Designing a minibinder against a Clostridium botulinum DUF4046 protein

The target is a DUF4046 domain-containing protein from Clostridium botulinum. The site considered here spans helices and loops, and mixes aromatic, small polar and positively charged side chains.

Target sequence: MPSEQKYTDEYLKNIFLNKVHELGRPPKRREVKHGSIIATRFGNGSYAEALRYFGYYKNTKSKAQIKREFEEKLQNSTCIEIYNMVLDGTLKYFPRFFWQDITNQEIVTILKYLFENILQWNIKDIKEKMSSYILPKYKLQSLFSVKFKGSPFAVVNFVYPNMVQEWKLSCTPISYWNKEKAIDVIKVILEKEKVDILTIKQPQLHFILKKYKKTTILQSMFNGSTYNLINSIYPNKYYPWELAGHVPQGFGK

The binder has 64 residues, forming two helices joined by a loop.

Starting binder sequence: SEIRRLLRIVRELMRIAKRQKKEIERAADENGHFTESQFGMFMALSTMLEILDEMEDELDDMED

Backbone model:
């Protein structure tokens, strides 16, 4: 009788369940008597399917099923939850198209989470500690490179535009910030002082810069030249001698 | 066996790239910033590691 079953289903189930009792977990195929027959009978030749028949998902899930379940988890996750999974290593990388699909508000949410919750930085900390290293250190190197072009200033300006506006008027050195933002600061100061740009002279400009503690802008970014500063702010409005009564060396055109 | 040989090569390349990336990170941490050159290398190594990691996963799947 070559097609007869030598072992009943009840016998095989008892062998399996007794081994589960003994181990306190589902057994591996090699740990249970007749493991191959159990795989054939209850899993169509797959021991993993036989474990599913007995209700043990964690030890029998296929790679494809694990991947699908994880993708479903990601679909239901917030941007902060995904970011935390990247930080703790649950995800090696952000999901494909994550940075393409994310909104600007979600980017602000992630960056505020980094600065305010992870780093617990106040305004002074941002000014002193923000650098090109921070976003890469915290797994945001792709965001930093692609959206912000590697500029720490661009990041801060995106998240805290009101703070950057306050800094334009502060006494904080601007050597960290680019020349174009230094120009914006000077414009705001000149508007606040109600300066007539057509009549301003070097002594008046220097006094205003000293009043707002921004003389370092002149030295570090404009080589001490009030003409270069004014010409950068208001191009082609002045000849050099109109500000100071002399022409800097190298001008004459 | 061929797949196993390729896996060993990919893993060795990953090990080398991770070590170099870690050295750049350590230098940047000591200085409080990346230089432009260091940031460029950090991004190149990061991209290489993502590619190698995908290759490792594909080769692992083929071995199964």

All structures and effects on binding described here are computed, not measured. Each variant is built from, and compared with, the best design so far, called the baseline. Changes are always to the binder.

1. With phenylalanine 34 to glutamine and glutamate 54 to proline, binding is expected to decrease relative to the starting design. Neither design is placed reliably on the target, so contacts offer no explanation. Losing a ring from the loop could hurt, as could proline, a common helix breaker, in the second helix.

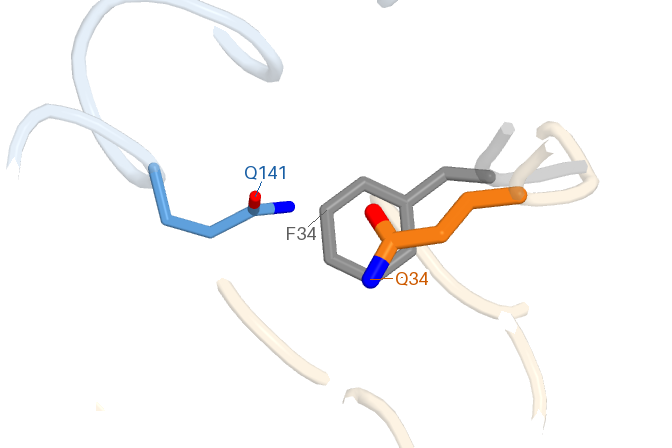
Phenylalanine 34 to glutamine near target Gln141, with the old binder overlaid on the new pose, the old side chain gray, the new one orange and the target blue. Dashes in these pictures mark polar contacts in a single prediction; only those that persist from model to model count as bonds in the text.

2. Binding-wise, the variant with aspartate 29 to leucine and phenylalanine 34 to threonine is predicted to be impaired. The first helix trades a charge for a hydrophobic group, and the loop again loses its ring. Placement remains uncertain, but the repetition hints that the ring is useful.

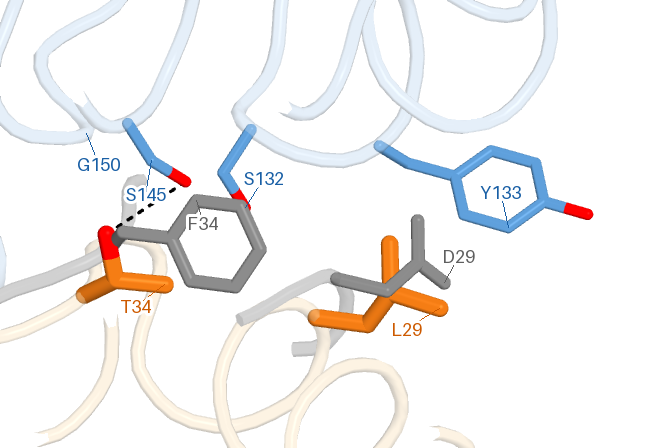
Phenylalanine 34 to threonine and aspartate 29 to leucine near target Ser132, Tyr133, Ser145 and Gly150, old binder overlaid on the new pose.

3. Computed affinity following alanine 28 to isoleucine and glutamate 54 to histidine turns out lower. The first helix gains a branched side chain and the second loses a negative charge. Without a dependable model of the complex, the cause stays open.

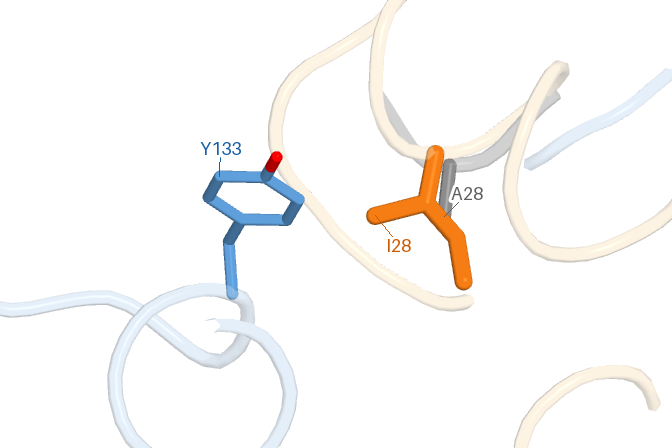
Alanine 28 to isoleucine near target Tyr133, old binder overlaid on the new pose.

4. After aspartate 29 to glutamate and histidine 33 to tyrosine, predicted binding is better than the baseline's. The binder now takes a credible position. Its Glu29 rests against target Tyr133, while Tyr33 in the loop only grazes target Ser131, Ser132 and Tyr133. Glutamate's extra methylene may help it reach the ring, though neither change is tested alone. Both are carried forward.

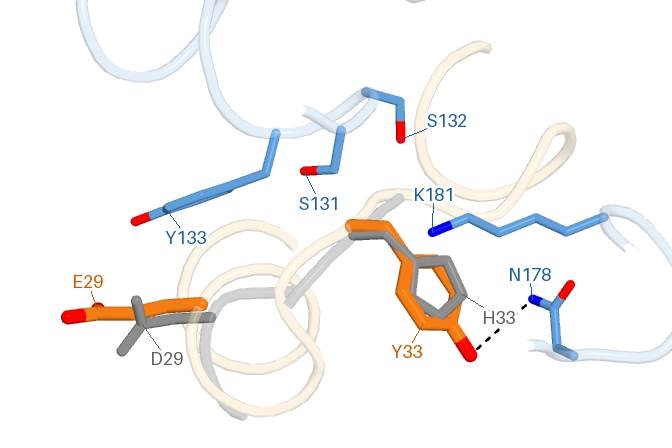
Histidine 33 to tyrosine and aspartate 29 to glutamate near target Ser131, Ser132 and Tyr133, old binder overlaid on the new pose.

5. According to the structural model, changing phenylalanine 34 to tyrosine and glutamate 36 to proline greatly increases binding. Like the phenylalanine before it, Tyr34 makes a backbone hydrogen bond to target Ser132 and nestles against Ser132, Tyr133 and Pro136. Position 36 makes no lasting contact in either form, so these contacts do not explain the gain. Proline might steady the start of the second helix. Both changes join the baseline.

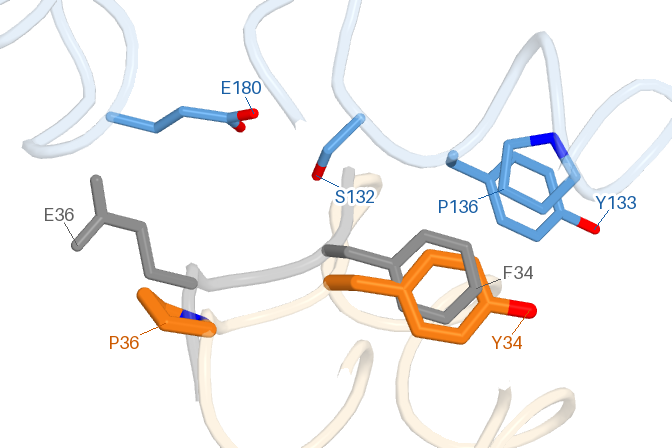
Phenylalanine 34 to tyrosine and glutamate 36 to proline near target Ser132, Tyr133, Pro136 and Glu180.

6. Changing phenylalanine 39 to asparagine and serine 46 to tyrosine is predicted to destabilize the complex severely. In the baseline's second helix, Phe39 lies against target Pro136, Phe144 and Ser145, while Ser46 has no regular partner. The variant has no reliable placement, plausibly because a small amide cannot cover that largely nonpolar patch, though Tyr46 may contribute.

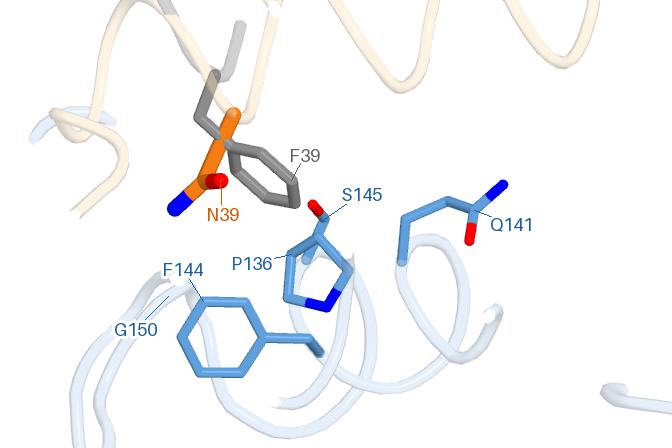
Phenylalanine 39 to asparagine near target Pro136, Gln141, Phe144, Ser145 and Gly150.

7. With phenylalanine 39 to valine and glutamate 50 to leucine, binding is expected to fall far below the baseline. The binder's position again becomes uncertain. Valine is hydrophobic but may be too short to span target Pro136 and Phe144. Glu50, further along the helix, had leaned on target Tyr93, so either loss could matter.

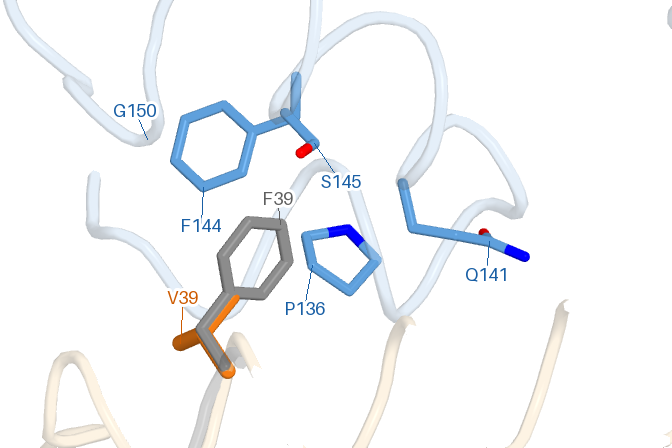
Phenylalanine 39 to valine near target Pro136, Phe144 and Ser145, variant overlaid on the baseline pose.

8. The variant with tyrosine 33 to glutamine and tyrosine 34 to glutamate is strongly impaired in modelled binding. It lacks both loop rings and cannot be positioned with confidence. Tyr33 only skimmed the surface, so the likelier cause is putting a charge where Tyr34 met target Tyr133 and Pro136.

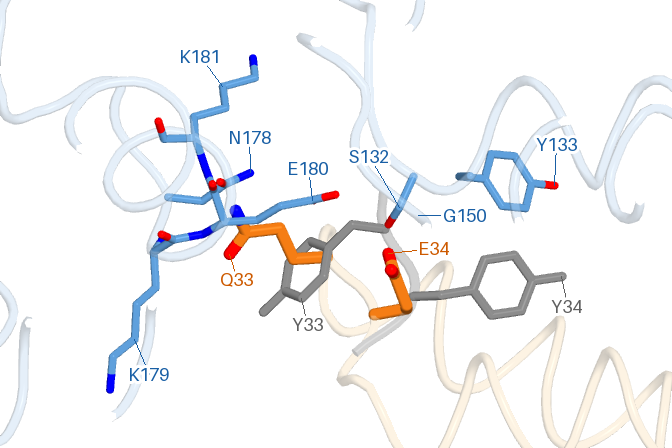
Tyrosine 34 to glutamate and tyrosine 33 to glutamine near target residues including Ser132, Tyr133 and Asn178, variant overlaid on the baseline pose.

9. Predicted affinity following arginine 4 to glutamate and phenylalanine 42 to tyrosine turns out essentially unchanged. Position 4, in the first helix, has no persistent target contact with either charge. In the second helix, Tyr42 sits against target Pro136 and Gln141 as Phe42 did, suggesting room for a hydroxyl. Neither change is kept.

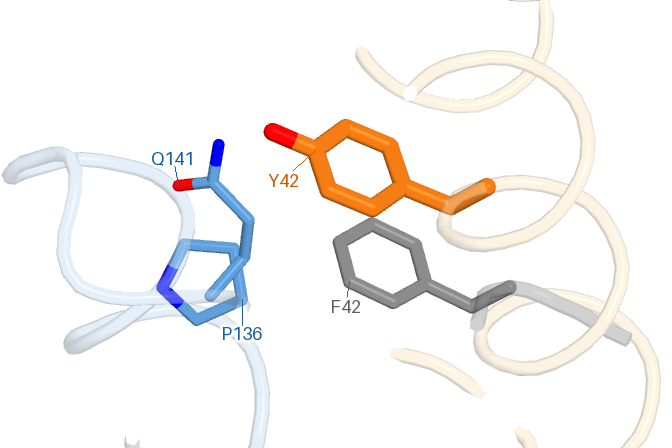
Phenylalanine 42 to tyrosine near target Pro136 and Gln141.

10. After arginine 4 to asparagine and glutamate 29 to asparagine, computed binding is far worse than the baseline's. No dependable arrangement emerges. Since position 4 appeared to tolerate charge reversal, suspicion falls on position 29, where the shorter, neutral asparagine may fail to reproduce glutamate's contact with target Tyr133.

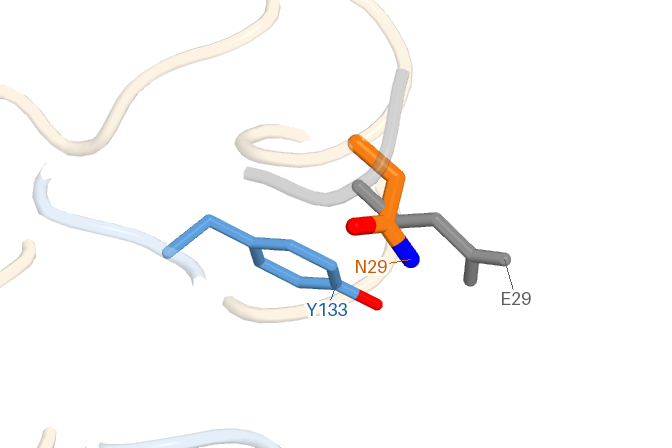
Glutamate 29 to asparagine near target Tyr133, variant overlaid on the baseline pose.

11. According to the model, changing phenylalanine 42 to tyrosine and aspartate 53 to lysine sharply decreases binding. Placement becomes unreliable. Tyr42 was tolerated in variant 9, which points to position 53 in the second helix. Aspartate there formed a salt bridge with target Lys92 and touched Tyr93, and lysine would probably turn that charge attraction into repulsion.

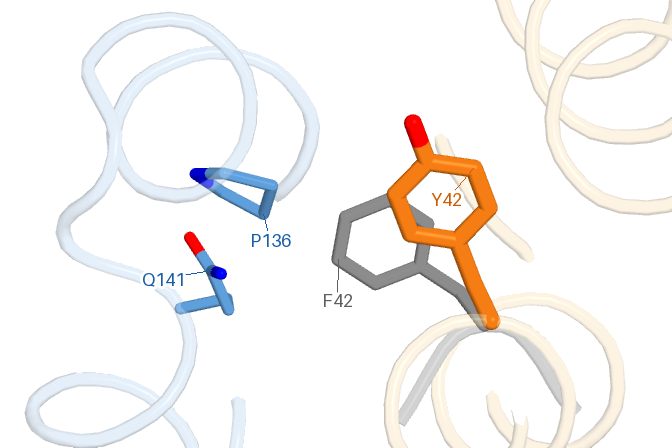
Phenylalanine 42 to tyrosine near target Pro136 and Gln141, variant overlaid on the baseline pose.

12. Changing alanine 17 to asparagine and serine 46 to phenylalanine is predicted to stabilize the complex. Where serine had no consistent contact, Phe46 reaches target Tyr93 and Gln141, and binder Phe39 now also meets target Gly150. Position 17, in the first helix, stays unengaged. The new ring therefore seems the likelier contributor, although it is not tested alone. Both changes enter the baseline.

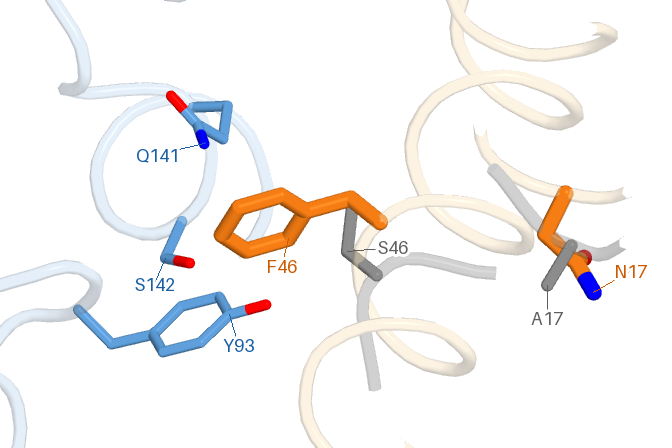
Serine 46 to phenylalanine and alanine 17 to asparagine, with target Tyr93, Gln141 and Ser142.

13. With phenylalanine 42 to tyrosine and isoleucine 51 to alanine, binding is expected to stay about level. Tyr42 keeps its packing and adds a hydrogen bond to target Gln141, while position 51 in the second helix remains without a steady partner. Binder Tyr33 gains contact with target Tyr176, but binder Lys18 approaches the like-charged target Lys92. These effects may cancel, and the baseline stands.

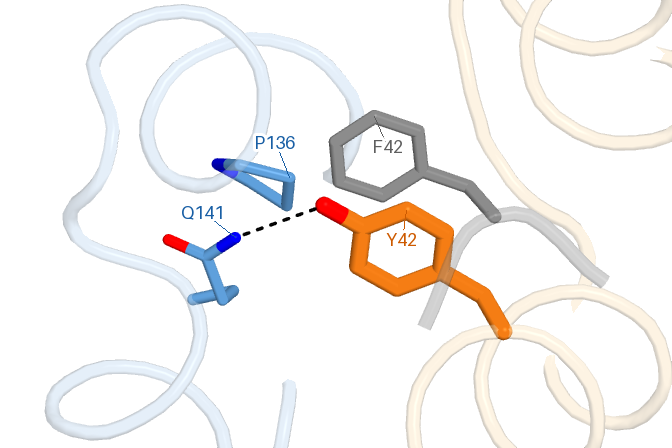
Phenylalanine 42 to tyrosine beside target Pro136 and Gln141.

14. Binding-wise, the variant with arginine 4 to glutamate and leucine 45 to alanine is predicted to be roughly unchanged. Neither position, one in each helix, engages the target consistently before or after. Binder Lys18 again nears target Lys92, without an evident net cost. The baseline is retained.

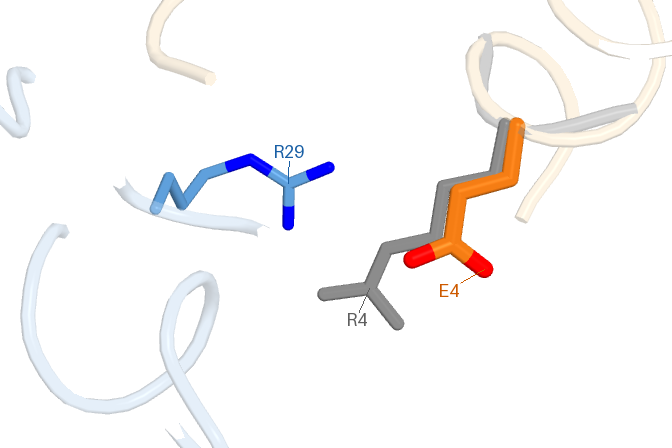
Arginine 4 to glutamate with target Arg29, old binder overlaid on the new pose.

15. Modelled affinity following phenylalanine 42 to isoleucine and glutamate 54 to leucine turns out much lower. The binder loses its well-defined placement. Branched isoleucine may fit target Pro136 and Gln141 less well than a flat ring, and leucine cannot keep Glu54's salt bridge to target Arg96.

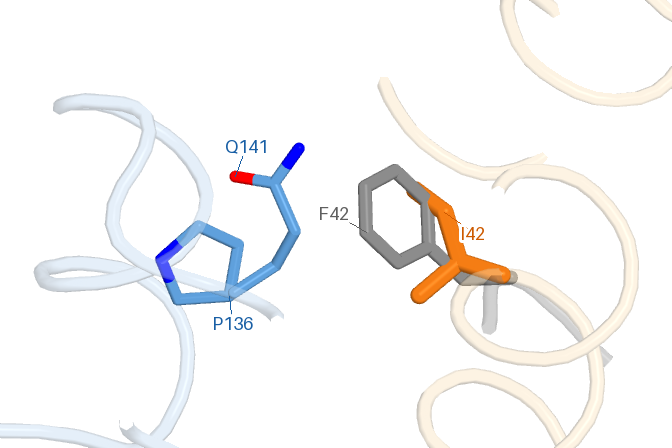
Phenylalanine 42 to isoleucine near target Pro136 and Gln141, variant overlaid on the baseline pose.

16. After phenylalanine 42 to glycine and glutamate 54 to tyrosine, predicted binding is far worse than the baseline's. Neither new residue holds a target contact, so the ring's packing and the Arg96 salt bridge disappear. Binder Phe39 also loses target Pro136, and binder Asp53 loses its hydrogen bond to target Tyr93, suggesting that the second helix sits less snugly overall.

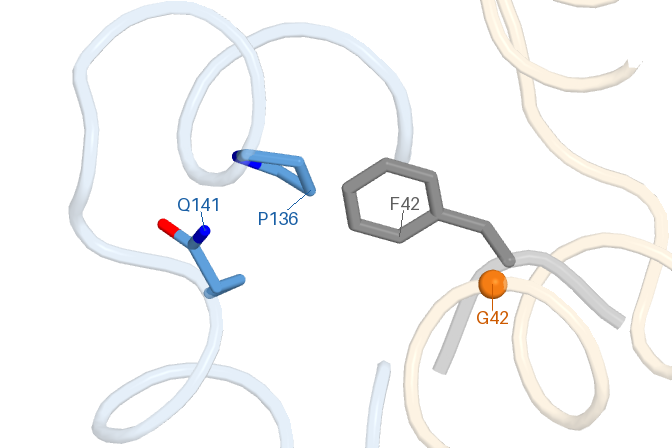
Phenylalanine 42 to glycine near target Pro136 and Gln141.

The best design overall is variant 12, which carries Asn17, Glu29, Tyr33, Tyr34, Pro36 and Phe46. It is predicted to bind far better than the start, with a confidently modelled interface.

Final binder sequence: SEIRRLLRIVRELMRINKRQKKEIERAAEENGYYTPSQFGMFMALFTMLEILDEMEDELDDMED

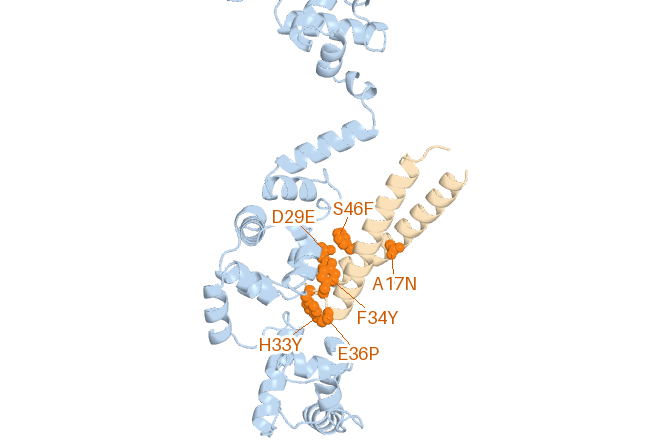
The final complex, with the target pale blue, the binder pale orange and side chains that differ from the start as orange spheres.

The predictions favor an aromatic core flanked by backbone hydrogen bonds and salt bridges. At one end, binder Ala28 and Glu29 rest on target Tyr133, while binder Gly32 and Tyr34 make backbone hydrogen bonds to target Ser131 and Ser132, respectively. Tyrosine at 34 is favored in combination with proline at 36.

Along the second helix, binder Phe39 covers target Pro136, Phe144, Ser145 and Gly150. Either phenylalanine or tyrosine at 42 suits target Pro136 and Gln141, and binder Met43 and Phe46 extend the packing around Gln141. Binder Phe46, Leu49, Glu50 and Asp53 gather around target Tyr93. The binder's acidic Asp53, Glu54 and Asp61 pair with target Lys92, Arg96 and Lys63, respectively, though no variant tests Asp61.

The predictions argue against removing the rings at 34, 39 and 42, replacing Glu29 with asparagine, or giving up the acids at 53 and 54, whereas positions 4, 45 and 51 look more forgiving. Because every variant pairs two changes, each of these single-position preferences remains an inference.